Tuning a nanobody against a bacterial ribonuclease HI

The site on ribonuclease HI from Planococcaceae posed a problem of mixed chemistry. Its helices, strands and loops placed hydrophobic side chains among many glutamates and lysines, so a binder had to cover greasy surface without leaving nearby charges buried and unpaired. Every structure and outcome described here was predicted by computation, and none came from an assay.

Target sequence: MIEVFVDAATAGSPKVSAVGVFIRGEGHSIKHKEFVGEMDNHVAEFTALIKGLEIAAELTSEMVSIKSDSKVVVDAFEKEFIKNTLYKPLLEEAMKISRTFTYCFIKWIPDSQNRAAHELAGTALRANRKE

Starting nanobody (VHH): QVQLVESGGGSVQAGGSLRLSCVASGDTLSILFMGWFRQAPGKEREGVAALFVEDGKTYYADSVKGRFTVSLDNAKNTVYLQMNSLKPEDTALYYCAALRLNRDRDLSRPSQLYWGQGTQVTVSA

Residues are numbered sequentially along each chain, not by an antibody scheme. All mutations were in the nanobody, and each variant was made from, and compared with, the running best, which at first was the starting design.

1. L107Y changed a CDR3 leucine that rested against E34, on a strand of the target. Predicted affinity decreased, and the starting design remained the running best. The variant could not be placed reliably on the target, so its new contacts were unknown. The larger, stiffer ring may have fitted poorly against the strand.

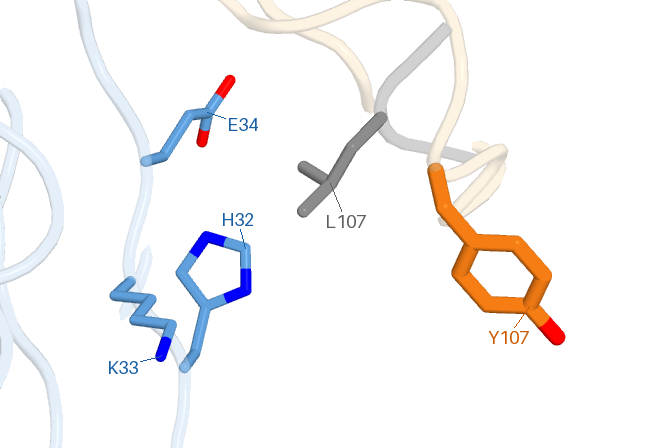
L107Y beside target H32, K33 and E34, with the old side chain gray, the new one orange and target residues blue, as in all the close-ups. The close-ups each come from a single predicted structure, whose polar contacts are dashed; the text follows the consensus of the predictions, so the two can differ.

2. L99Y replaced a CDR3 leucine that only grazed target M39 and L90. Predicted affinity increased greatly, and this variant became the running best. The tyrosine lay against target V43 and L90 and formed a hydrogen bond with target T47, while binder L113 and W115 loosened their contacts with target M39 and E38, respectively. The longer aromatic side chain probably filled hydrophobic space that leucine had left open.

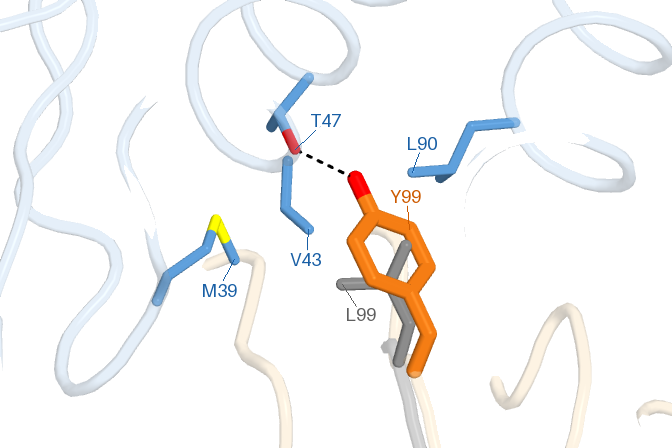
L99Y with target M39, V43, T47 and L90.

3. F33L altered a CDR1 phenylalanine that covered target L86, P89 and L90. Predicted affinity was essentially unchanged, and the mutation was not kept. Leucine still reached P89 and L90 but lost L86, and binder F52 gained contact with target E92. A sizeable aliphatic side chain apparently could do most of the ring's work on this nonpolar patch.

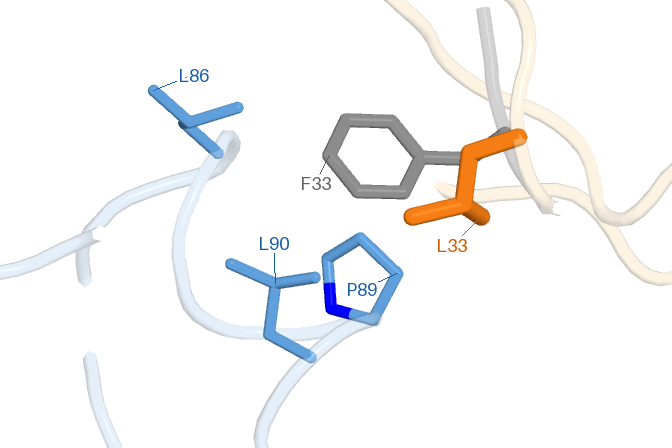
F33L with target L86, P89 and L90.

4. A50V+Q112K combined mutations in CDR2 and CDR3. Binder A50 had just brushed target T85, and Q112 had been in light contact with target V36, G37 and M39. The pair increased predicted affinity, and both were carried forward. V50 settled against target T85 and P89, whereas K112 only skimmed target V36 and M39. Valine's extra methyl groups plausibly closed a small gap, but neither mutation was tested alone, so the gain belonged to the pair.

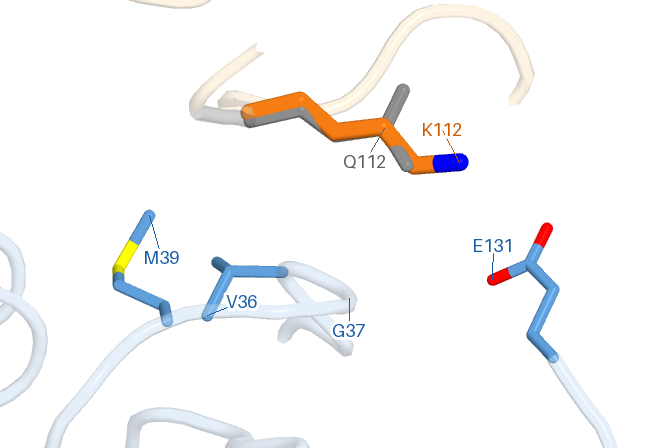
Q112K with target V36, G37, M39 and E131.

5. Y99L+R103T changed two CDR3 residues. Y99 had been hydrogen-bonded to target T47 and in contact with target L90, and R103 had formed salt bridges with target E54 and E93. A large decrease in predicted affinity followed, leaving the running best in place. No trustworthy binding geometry emerged. Restoring leucine presumably gave up the earlier gain at 99, and a short, neutral threonine could not replace arginine's charge pairing, but the share due to each was unresolved.

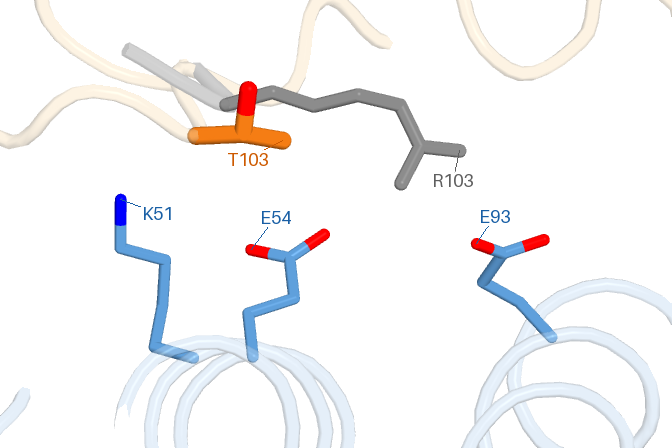
R103T with target K51, E54 and E93.

6. N102W introduced a bulky ring at a CDR3 position whose backbone formed a hydrogen bond with target K51. Predicted affinity decreased, and the asparagine stayed. The backbone bond survived, and binder S111 even gained a hydrogen bond to K51, so the contacts did not explain the loss. The tryptophan found no packing partner of its own on the target.

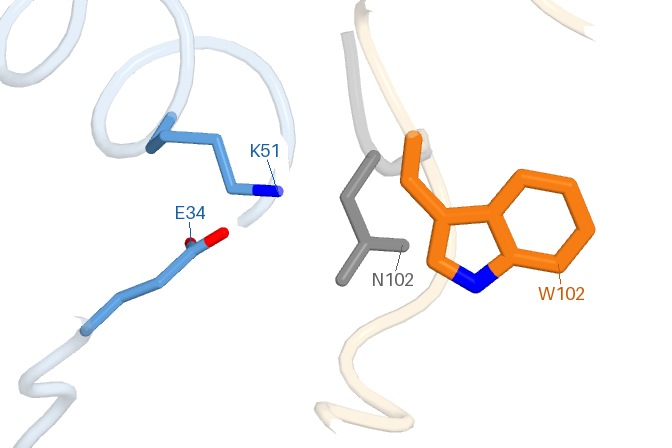
N102W with target E34 and K51.

7. F52L+Y99F trimmed two aromatic residues: F52 in CDR2, which leaned on target P89, and Y99, which engaged target T47 and L90. There was no appreciable change in predicted affinity, and neither mutation was retained. L52 touched target P89 and E92, while F99 lay against T47 and L90 without the hydrogen bond. This suggested that the ring at 99 mattered more than its hydroxyl, although L52 could have masked a loss.

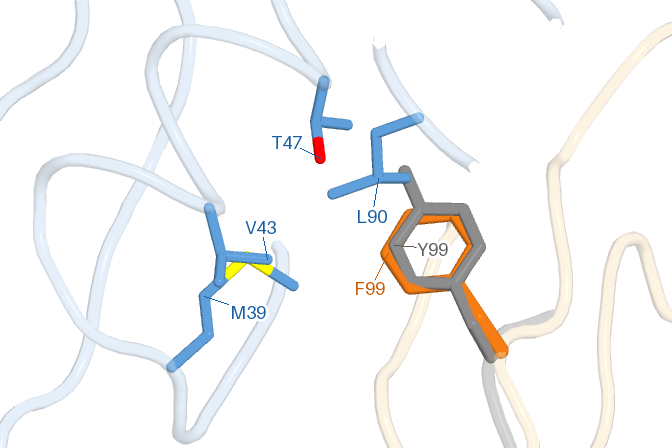
Y99F with target M39, V43, T47 and L90.

8. Y59G+Y99K replaced Y59 in CDR2, which lay across target K88 and P89, together with Y99, the partner of target T47 and L90. Predicted affinity decreased sharply, and the variant was discarded. Its position on the target was too uncertain for contacts to be read. Glycine offered no side chain to cover the proline, and lysine would have brought a charge into largely nonpolar surroundings. Either could have been responsible.

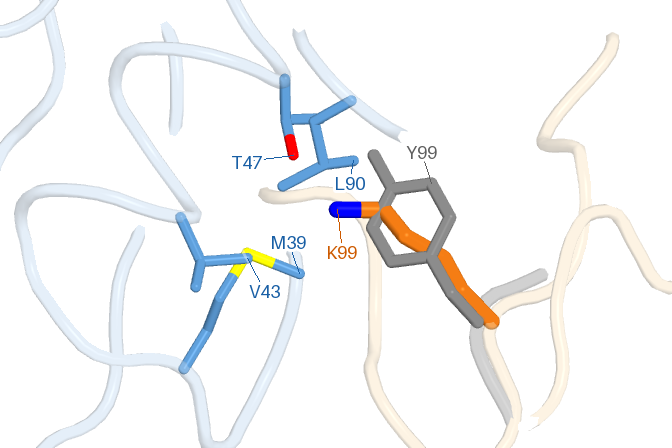
Y99K, with the variant laid onto the earlier design's pose, beside target M39, V43, T47 and L90.

9. Y99H exchanged the tyrosine at target T47 and L90 for another aromatic residue. This mutation alone caused a large decrease in predicted affinity, so tyrosine was kept. Modelling gave no dependable complex. Histidine is smaller and more polar than tyrosine or phenylalanine, so the position probably needed a large hydrophobic ring, and aromaticity alone was not enough.

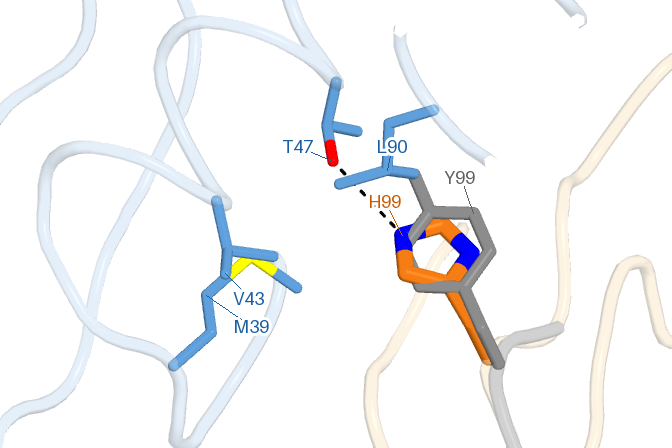
Y99H with target M39, V43, T47 and L90.

10. Y99F+N102G removed the hydroxyl that bonded to target T47 and the side chain of the residue whose backbone bonded to target K51. Predicted affinity decreased, and the running best stood. F99 again contacted target T47 and L90, G102 kept the backbone bond, and binder L113 regained its contact with target M39. Because F99 had been tolerated in variant 7, added loop flexibility from glycine was a plausible cause, though the lost hydroxyl could also have contributed.

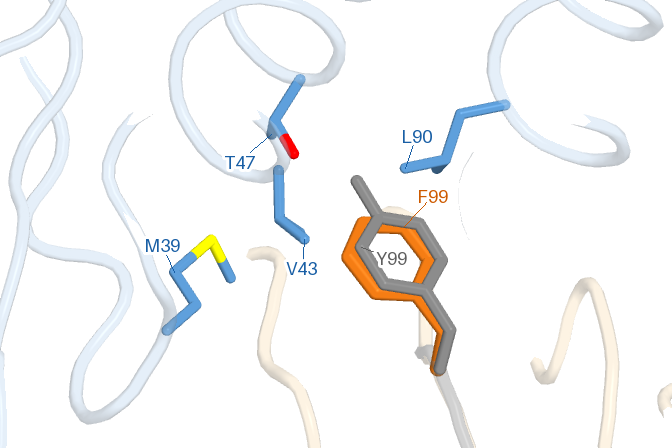
Y99F with target M39, V43, T47 and L90.

11. L113S substituted a small polar residue for a CDR3 leucine that made only glancing contact with target V36, E38, M39 and L86. The decrease in predicted affinity was large, and the mutation was dropped. Serine lightly touched target E38, M39 and V43, and binder Y99 gained contact with V43. These modest shifts did not account for so great a loss. Leucine may have supported the shape of CDR3 or shielded the neighbouring hydrophobic contacts from water.

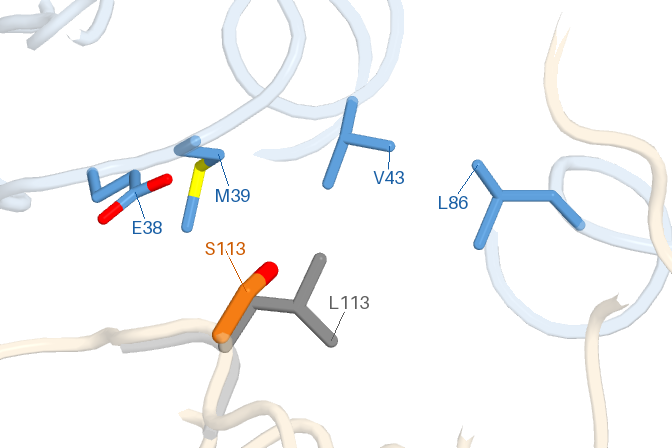
L113S with target E38, M39, V43 and L86.

12. F33S returned to the CDR1 phenylalanine over target L86, P89 and L90. Predicted affinity decreased steeply, so phenylalanine remained. Serine reached only P89, and a new contact between binder Y99 and target V43 did not compensate. Set beside the tolerated leucine of variant 3, this implied that position 33 needed enough hydrophobic bulk to extend to L90.

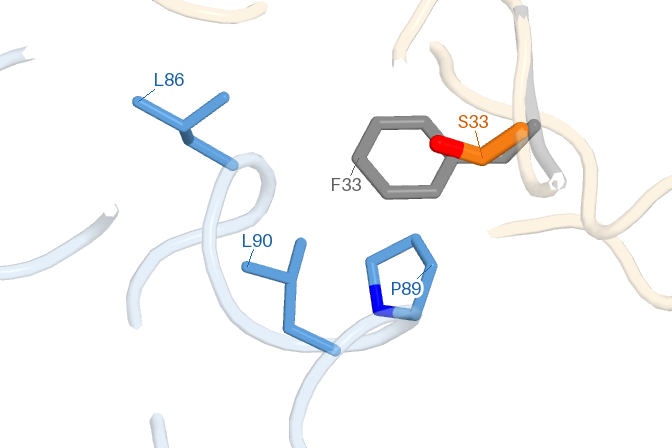
F33S with target L86, P89 and L90.

13. Y59I+R105K changed the tyrosine on target K88 and P89 and a CDR3 arginine that touched target I55 and formed a salt bridge with target E58. Together they increased predicted affinity, giving a new running best. I59 still covered K88 and P89, and K105 kept the salt bridge without touching I55. Binder N102 added a hydrogen bond to target K51, while binder V50 and P110 eased away from target T85 and E34, respectively. The compact isoleucine may have suited the proline and the hydrocarbon stem of the target lysine, but neither mutation could be credited separately.

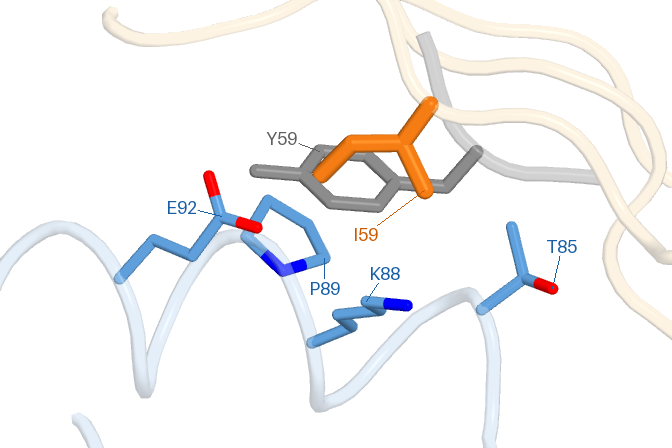
Y59I with target T85, K88, P89 and E92.

14. I59K+P110V replaced the isoleucine on target K88 and P89 and a CDR3 proline that sat loosely by target E34 and F35. Predicted affinity decreased greatly, and both mutations were rejected. K59 stayed against K88 and formed a salt bridge with target E92 but left P89, while V110 pressed against E34. Binder V50 and F52 gained contact with target T85 and E92, respectively, but binder N102 lost its added bond to target K51, and binder L107 lost E34. Uncovering P89, placing like charges together or removing proline's restraint on the loop could each have outweighed the new salt bridge.

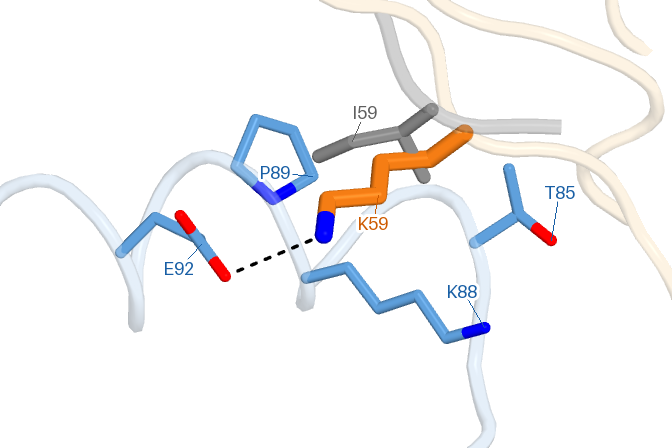
I59K with target T85, K88, P89 and E92.

15. F52S+R103K altered the phenylalanine against target P89 and the arginine that bridged target E54 and E93. The result was a decrease in predicted affinity, and the running best was unchanged. S52 made no lasting contact with the target, and K103 merely brushed target E54. Binder V50 regained target T85, but the binder's own E54 came close to target E93, a pairing of like charges. Lysine apparently could not span the glutamates as arginine's broad guanidinium group had, though the lost packing at 52 may have mattered as much.

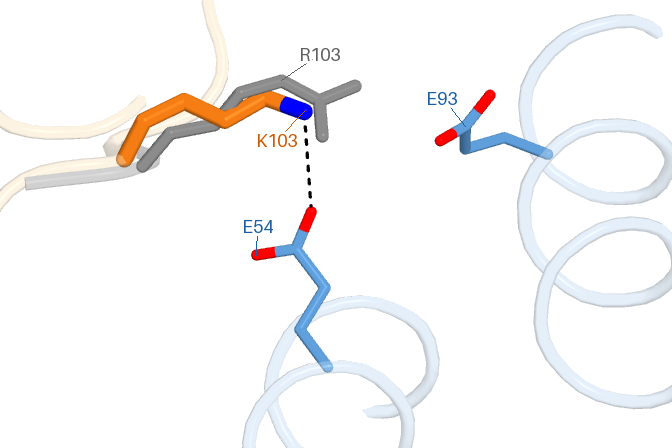
R103K with target E54 and E93.

The best design overall was variant 13, carrying A50V+Y59I+L99Y+R105K+Q112K. Its predicted affinity was far higher than that of the starting design, and its interface was modelled with confidence.

Final sequence: QVQLVESGGGSVQAGGSLRLSCVASGDTLSILFMGWFRQAPGKEREGVAVLFVEDGKTIYADSVKGRFTVSLDNAKNTVYLQMNSLKPEDTALYYCAAYRLNRDKDLSRPSKLYWGQGTQVTVSA

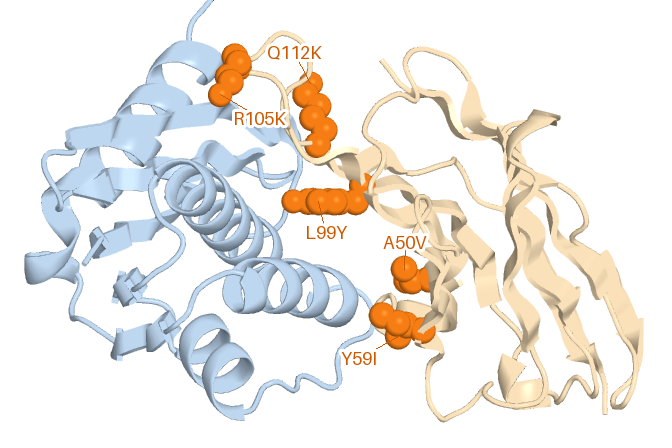
The whole final complex, with the target pale blue, the binder pale orange and the side chains that differ from the start as orange spheres.

The predictions favored a hydrophobic centre with matched charges around it. Binder position 99 called for a large ring against target T47 and L90, with tyrosine the best supported and phenylalanine a possible substitute. Position 33 needed hydrophobic bulk, either phenylalanine or leucine, over target P89 and L90. Nonpolar side chains at binder 50, 52 and 59 surrounded target P89, while binder F37 and L101 covered target L86 and I50. Around this centre, the favored design paired binder R103 with target E54 and E93, binder K105 with target E58, and binder K57 with target E92. It also kept binder N102 bonded to target K51, and binder L107 and S111 against target E34.

The predictions disfavored serine at 33 or 113, leucine or histidine at 99, tryptophan at 102 and tyrosine at 107. With less certainty, because they were tried only in pairs, they also argued against serine at 52, glycine or lysine at 59, lysine at 99, glycine at 102, valine at 110, and threonine or lysine in place of R103.